# Side-chain replacements in a minibinder against a YdhG-like protein

The target is a YdhG-like domain-containing protein from Bacillota.

Target sequence: MDDIDIYIQQYDSHSQKKLYQLRAIIQELIPDGKEKLSWGVPTYYYKGFLVQFAMNKKHLGFYCSPSAIEHFKERLSDYSTNNKNTIRFALHQDLPIELIKEIIQFRIQENLNQ

Starting binder sequence: MDRMFHAFAAYYSRVRDDFEEEFEENGGNVPEEAVAELERLQAAYIRAVRAYRRYLRWKRRRQQ

A model of the two together, with the target as the first chain:
């Protein structure tokens, strides 16, 4: 059991399902990336900082970049954001798997072009 | 062990929830001291979880 498992397992079973789903998506897209707890949350690196996620009382927070928020803004109209780096996914709705994959792929390309 | 662990886990959970709320409100801009405090507490929590799971495995074996 790694540190990310310990982080996820502190939440209820419904939340754990979403957290493991998101983890699996990220690991699939960056199998050679680095996964660790930073800032107290699961944090991912691939050619630099990539994305983070965190569970809180009301939502699953997905942390990317201001450029990703701007690039995907029209497809994010149904989701809460802080207009900086955070997309908020409601606990009662399914994760938008394909949108999340596209955001991560966009972040990968940003890191490769730096 | 049970009572002590669950009291610590509850305390850690409250601190983490407050930190996450501040983190999102400020777009990730939180004091370095707050990050260091949270990471120190999280490391202690992770150690406690591992110790508690070892205890539960030992306890189960004695019941077999």
């Amino acid at each position: 059991m790694d540190d990310i498992d310990i982080y996820i397992q502190q939440y209820d079973s419904h939340s754990q399902k979403k957290l493991y789903q998101l983890r699996a998506i990220i690991q699939e897209l960056i199998p050679d990336g680095k996964e660790k707890l930073s800032w107290g949350v699961p944090t991912y690196y691939y050619k630099g900082f990539l994305v983070q996620f965190a569970m809180n009382k009301k939502h699953l927070g997905f942390y990317c970049s201001p450029s990703a928020i701007e690039h995907f803004k029209e497809r994010l109209s149904d989701y809460s954001t802080n207009n900086k780096n955070t997309i908020r996914f409601a606990l009662h709705q399914d994760l938008p798997i394909e949108l999340i994959k596209e955001i991560i792929q966009f972040r990968i390309q940003e890191n490769l072009n730096q | 062990m049970d009572r002590m662990f669950h009291a610590f886990a509850a305390y850690y959970s409250r601190v983490r929830d407050d930190f996450e709320e501040e983190f999102e409100e400020n777009g990730g801009n939180v004091p370095e001291e707050a990050v260091a405090e949270l990471e120190r507490l999280q490391a202690a929590y992770i150690r406690a979880v591992r110790a508690y799971r070892r205890y539960l495995r030992w306890k189960r074996r004695r019941q077999q």

Every structure and every effect on binding described here comes from computation, not from an experiment.

## Gln42Leu

Gln42, on the binder's second helix, rests against target Gly40 and hydrogen-bonds to its backbone. With leucine there, the mutant scores far below the starting design, which stays as the working design. No reliable bound arrangement emerges. Leucine cannot hydrogen-bond through its side chain, so it may leave the target backbone without a partner.

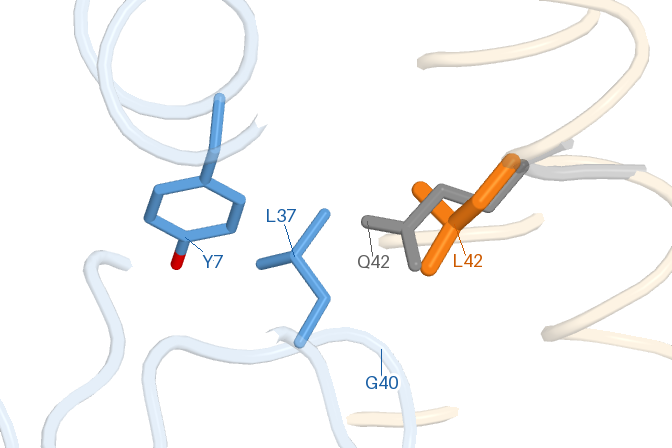
Gln42Leu overlaid on the earlier pose near target Tyr7, Leu37 and Gly40, with the old side chain gray, the new one orange and target residues blue. In every panel, a dashed line is a polar contact in that particular model; only those that persist from model to model count as bonds in the text.

## Glu20Ala

Glu20, on the binder's first helix, only grazes target Trp39, Val41, Ala54, Met55, Asn56 and Tyr63. Computed binding goes up with alanine, and this mutant becomes the working design. Ala20 itself just brushes target Asn56 and Tyr63, while binder Arg16 shifts its packing from target Tyr11 to Tyr7 and Gly40. The likely benefit is removing a poorly paired charge from partly nonpolar surroundings.

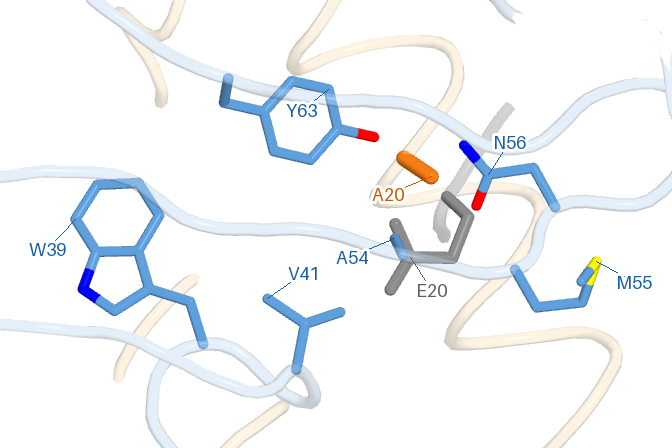
Glu20Ala among target Trp39, Val41, Ala54, Met55, Asn56 and Tyr63.

## Tyr45Lys/Ile46Gln

On the binder's second helix, Tyr45 lightly touches target Ile6 and Gln10, and Ile46 sits against target Asp3, Ile6 and Leu37. Changing them to lysine and glutamine is predicted to be severely damaging. The mutant cannot be placed with confidence. Losing the hydrophobic Ile46 is a plausible cause, but the two effects cannot be separated.

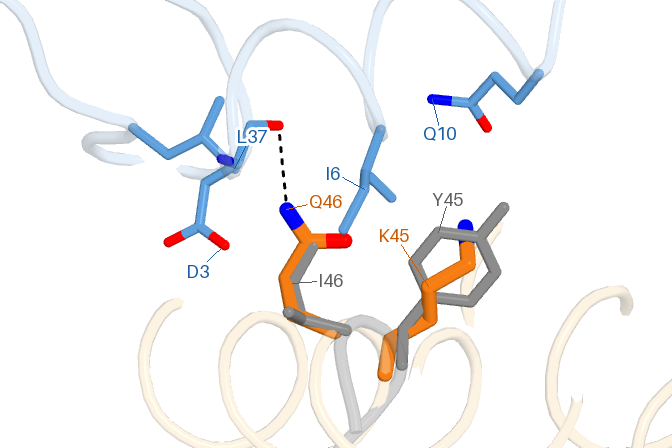
Tyr45Lys/Ile46Gln with target Asp3, Ile6, Gln10 and Leu37.

## Val35Met/Arg53Trp

Binder Val35 contacts target Trp39, while binder Arg53 lies against target Met1 and hydrogen-bonds to Gln9. With methionine and tryptophan in their places, the mutant comes out behind in the prediction. Met35 still meets target Trp39, and Trp53 covers target Met1 and Ile6, but the Gln9 bond is gone. Binder Val30 also leaves Trp39, and either replacement could be responsible for the decline.

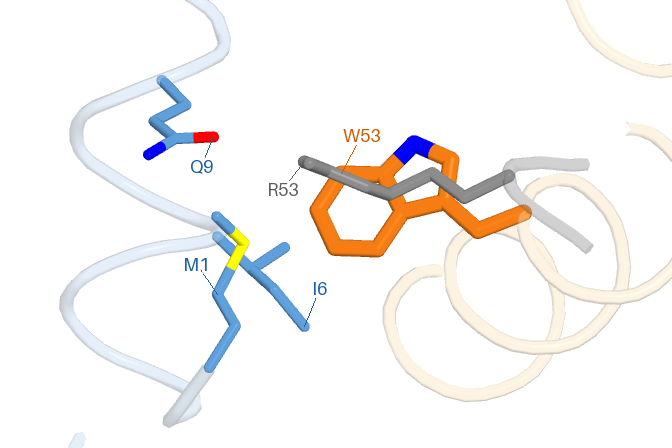
Arg53Trp with target Met1, Ile6 and Gln9.

## Gln42Arg

In the working design, Gln42 touches target Leu37 and hydrogen-bonds to the backbones of Leu37 and Gly40. Arginine here is computed to be highly unfavorable, and the bound position becomes uncertain. Since arginine also donates hydrogen bonds, polarity alone seems insufficient; its length or charge may not suit this stretch of backbone.

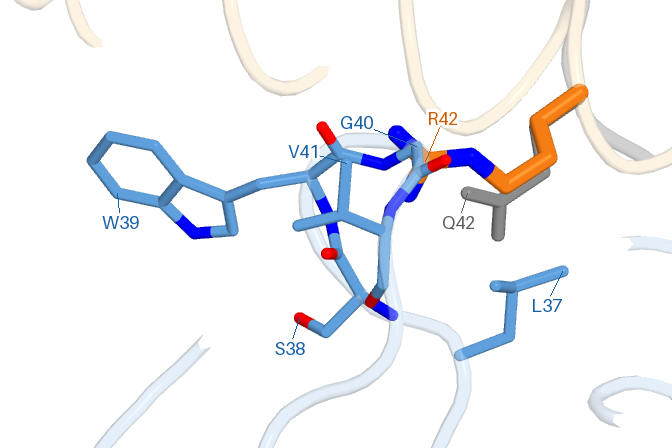
Gln42Arg overlaid on the earlier pose, beside target Leu37 through Val41.

## Glu24Arg

This replacement reverses the charge of binder Glu24, which forms a salt bridge with target Arg88 and hydrogen bonds with Asn56, His59 and Tyr63. Computed binding goes down sharply. Arg24 turns toward target Val41, Tyr63 and the Trp39 backbone. Binder Glu25 takes over the hydrogen bonds, but binder Phe23 loses its aromatic contacts. Repulsion from Arg88 probably drives the rearrangement.

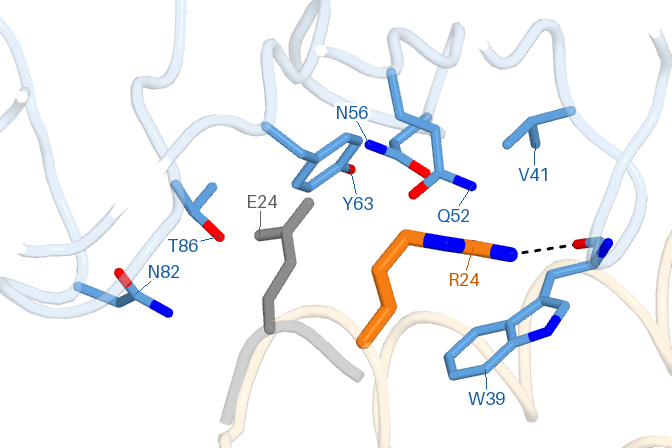
Glu24Arg with target residues including Trp39, Val41, Asn56 and Tyr63.

## Phe19Val

Binder Phe19, which leans on target Trp39, becomes valine. The replacement is predicted to be tolerated, with no real gain, so phenylalanine stays. Val19 still reaches Trp39, suggesting that a smaller hydrophobic group can supply this contact.

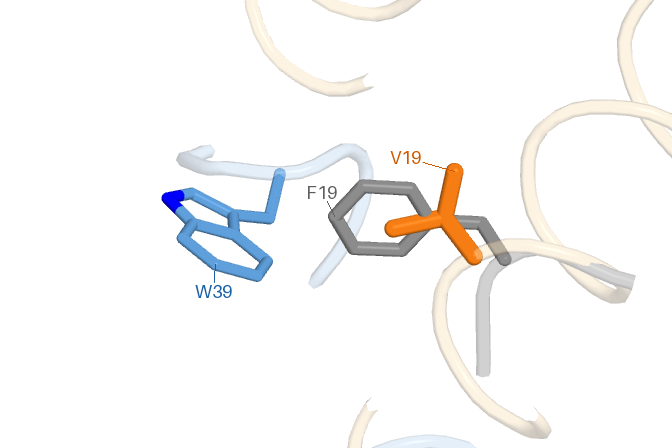
Phe19Val beside target Trp39.

## Tyr12Val

Valine replaces Tyr12, a residue on the binder's first helix that skims target Gly40. The mutant scores about level with the working design and is not kept. Val12 has no lasting target contact, consistent with a peripheral position. Binder Gln42 loses its hydrogen bonds to the target backbone here while gaining packing on Gly40, so those bonds may be only part of its value.

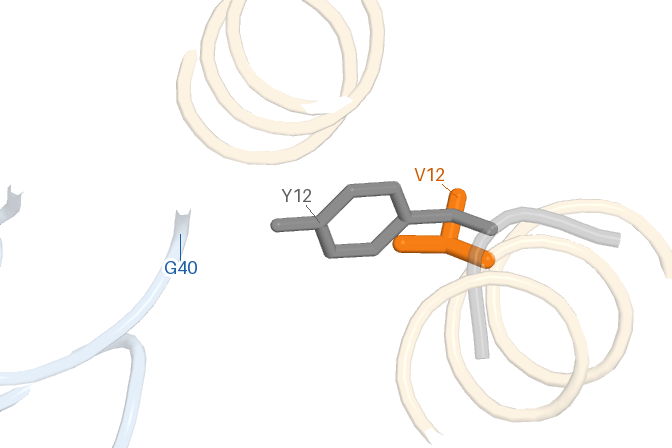
Tyr12Val near target Gly40.

## Arg16Ile/Gln42Met

Both replacements make polar binder residues hydrophobic. Arg16 hydrogen-bonds to target Gln10 and Tyr11 and contacts Tyr7 and Gly40, while Gln42 bonds to the target backbone at Leu37 and Gly40. The pair scores far below the working design, with no dependable model of the complex. Neither new side chain can reproduce those bonds, though the cost of changing Arg16 alone remains unknown.

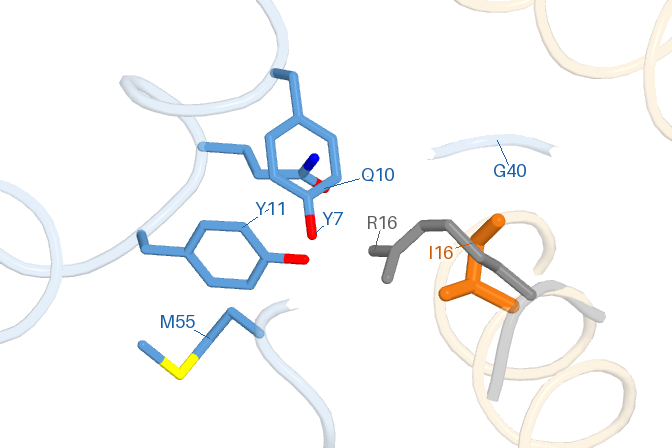
Arg16Ile overlaid on the earlier pose, with target Tyr7, Gln10, Tyr11, Gly40 and Met55.

## Phe23Val/Arg50Lys

Binder Phe23 nestles against target Trp39 and Tyr63. Binder Arg50 pairs with target Asp3, touches Ile6 and hydrogen-bonds to the Met1 backbone. Shortening them to valine and lysine is predicted to be very damaging. Val23 keeps Trp39 but loses Tyr63, and Lys50 keeps Asp3 and Ile6 but loses Met1. Preserving hydrophobicity and charge is apparently not enough, and reach or shape probably matters at one or both positions.

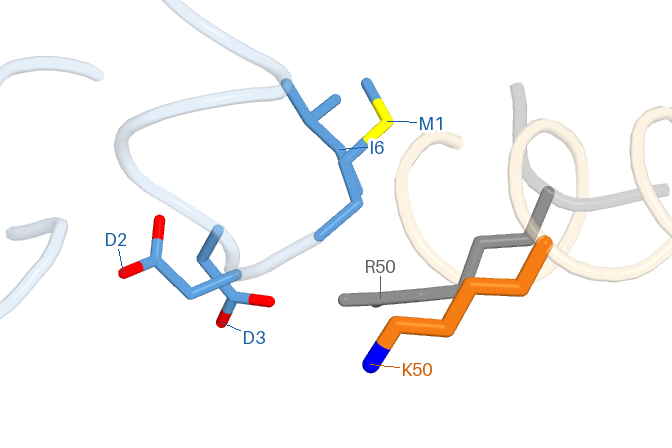
Arg50Lys with target Met1, Asp2, Asp3 and Ile6.

## Glu24Gln

Glutamine keeps the size of binder Glu24 but removes the charge that faces target Arg88. This mutant falls far behind in the prediction. Gln24 retains contact with target Thr86 and a backbone-mediated bond to Asn82, but the salt bridge and the bonds to Asn56, His59 and Tyr63 disappear. So small a chemical change points to the carboxylate as the important feature.

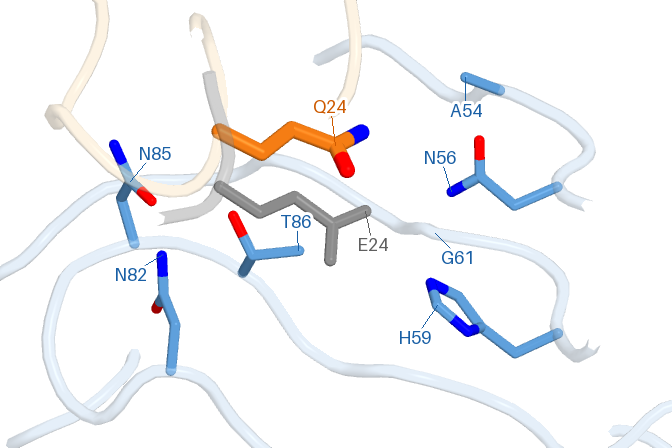
Glu24Gln with target residues including Asn56, His59, Asn82 and Thr86.

## Asn26Arg

Asn26, at the end of the binder's first helix, makes glancing contact with target Lys84. Computed binding is essentially unchanged with arginine, and the working design keeps asparagine. Arg26 touches Lys84 just as faintly, probably too little for the added charge to matter.

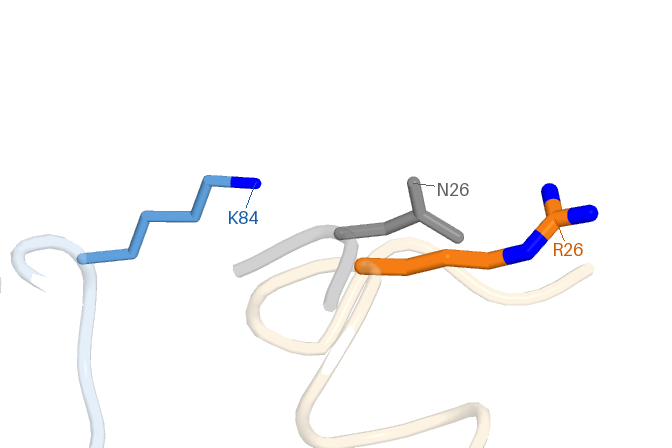
Asn26Arg near target Lys84.

## Glu24Asp

Aspartate shortens binder Glu24 by a methylene group, keeping the carboxylate that engages target Arg88, Asn56, His59 and Tyr63. The replacement is predicted to be advantageous and joins Ala20 in the working design. Asp24 holds the salt bridge and the His59 and Tyr63 bonds, and now rests against Asn56. The backbone of binder Gly27 also gains a hydrogen bond to target Asn85. A shorter acid may let this end of the helix seat more comfortably.

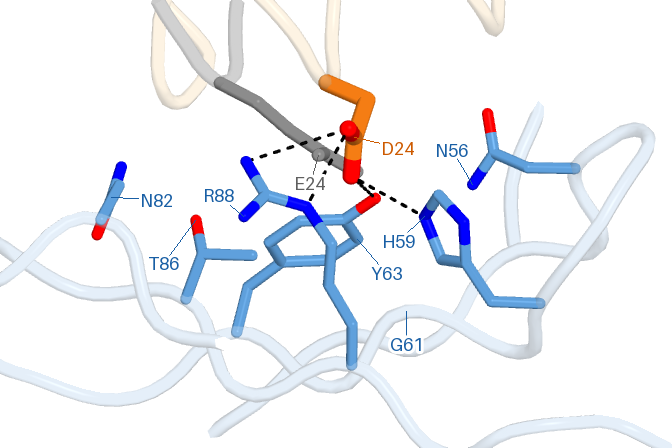
Glu24Asp with target residues including Asn56, His59, Tyr63 and Arg88.

## Phe19Tyr/Leu38Phe

Binder Phe19 now only brushes target Trp39, and binder Leu38 hardly reaches target Trp39 and Gly40. With tyrosine and phenylalanine respectively, the mutant scores above the working design, and both replacements are carried forward. Tyr19 lies against Trp39 and hydrogen-bonds to its backbone, while Phe38 covers Gly40. Glycine leaves room for a flat ring to approach, so both contacts plausibly help, but neither can be credited alone.

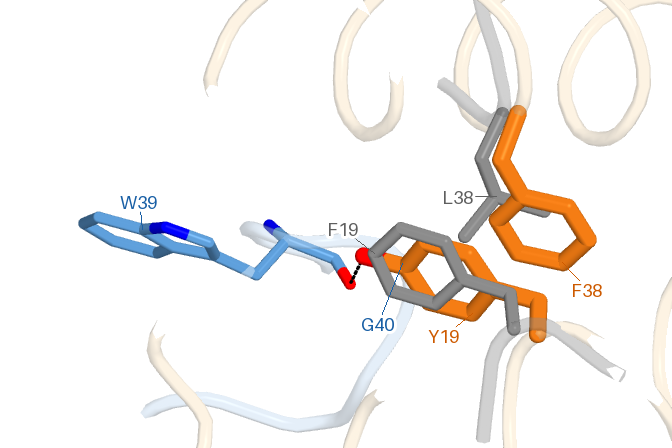
Phe19Tyr/Leu38Phe around target Trp39 and Gly40.

## Asp24Gln/Ile46Val

Binder Asp24 currently bonds to target His59 and pairs with Arg88, and binder Ile46 contacts target Asp3 and Ile6. Moving to glutamine and valine is computed to be unfavorable. Gln24 hydrogen-bonds to target Asn56, His59 and Tyr63 but forms no salt bridge, and Val46 keeps only Ile6. Neutral hydrogen bonds may be a poor substitute for the charge pair, although the smaller valine could also contribute.

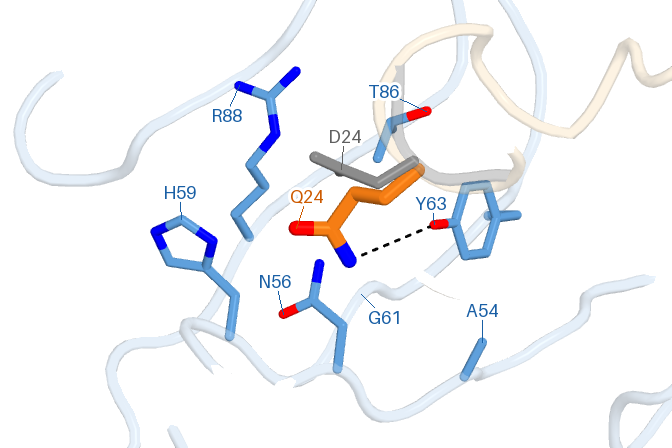
Asp24Gln with target residues including Asn56, His59, Tyr63 and Arg88.

## Ala34Lys

Lysine replaces Ala34, a second-helix binder residue with no persistent target contact. The prediction hardly moves, and alanine is retained. Lys34 also stays clear of the target, presumably facing solvent.

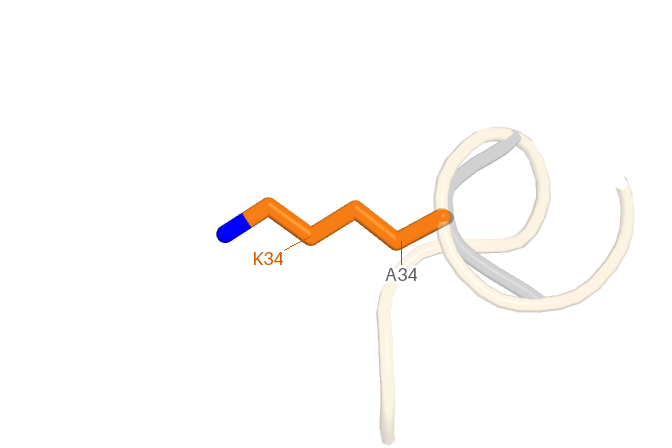
Ala34Lys, with no target residue close enough to draw.

## Gln42Ser

Serine offers a shorter polar group in place of binder Gln42, which touches target Gly40 and bonds to its backbone. Computed binding goes down. Ser42 makes no sustained contact with the target, most likely because it cannot span the gap.

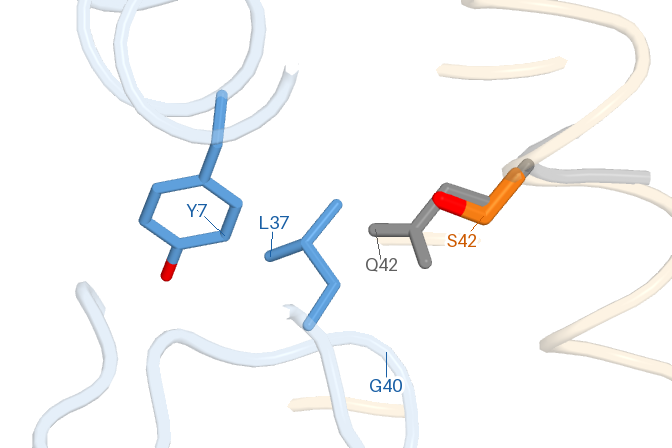
Gln42Ser with target Tyr7, Leu37 and Gly40.

## Tyr12Phe

This replacement removes the hydroxyl from binder Tyr12, which now grazes target Gln10. It is predicted to be tolerated without benefit and is not adopted. Phe12 makes the same faint contact, so the hydroxyl appears dispensable.

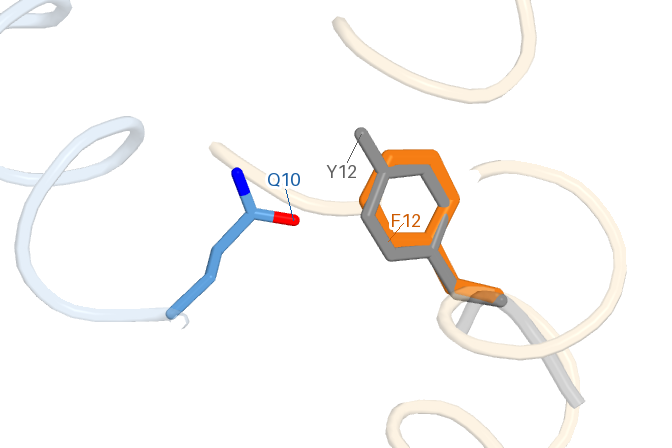
Tyr12Phe near target Gln10.

## Asp24Thr

Threonine replaces binder Asp24, the partner of target His59 and Arg88. The mutant scores below the working design. Thr24 touches and hydrogen-bonds to target Asn56 but loses both former partners, suggesting that a short polar side chain also needs the negative charge.

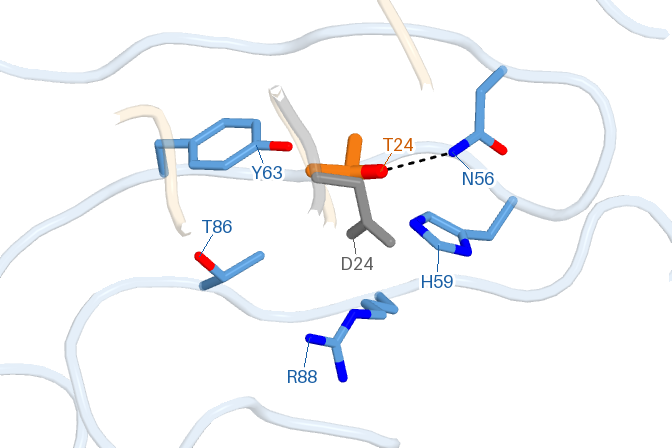
Asp24Thr with target Asn56, His59, Tyr63, Thr86 and Arg88.

## Glu20Ala/Glu24Asp/Phe19Tyr/Leu38Phe

The best design in the series carries these four replacements. It scores far above the starting design, and its interface is modelled with confidence.

Final binder sequence: MDRMFHAFAAYYSRVRDDYAEEFDENGGNVPEEAVAEFERLQAAYIRAVRAYRRYLRWKRRRQQ

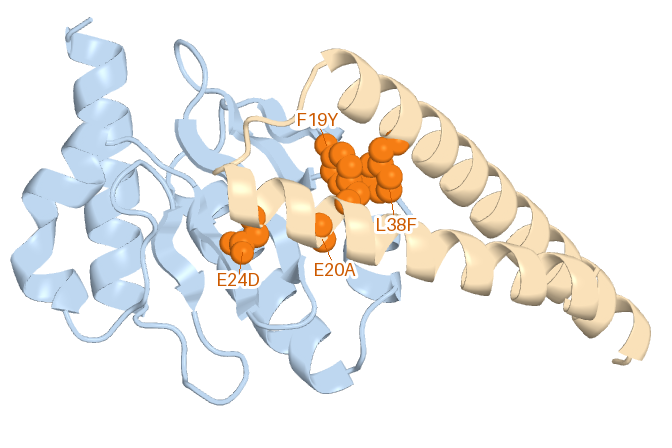
The final complex, with the target pale blue, the binder pale orange and the side chains that differ from the start as orange spheres.

## What this target wants from a binder

The predictions most clearly favor an acid at binder position 24, facing target Arg88 and His59. Aspartate comes out ahead of glutamate, while glutamine, threonine and arginine all lower computed binding. At nearby position 20, a small neutral alanine is preferred to glutamate.

Around target Trp39 and Gly40, the predictions favor aromatic packing combined with hydrogen bonds to the target backbone. Binder Tyr19 and Phe38, tested together, join Phe23 and Val35 in covering this loop, and Tyr19, Glu39 and Gln42 supply the bonds. Position 42 does best as glutamine, probably for its mix of reach and neutral polarity; leucine, arginine and serine are each computed to be unfavorable.

Near the target's N-terminus, binder Tyr45, Ile46 and Val49 gather around target Ile6. Binder Arg50 engages target Met1 and Asp3, Arg53 reaches target Gln9, and Arg16 meets target Gln10 and Tyr11. The predictions favor keeping this hydrophobic patch and its arginines over making the patch polar or trading the arginines away, though that evidence comes entirely from double mutants. Binder positions 12, 26 and 34 make little predicted difference with the side chains tried.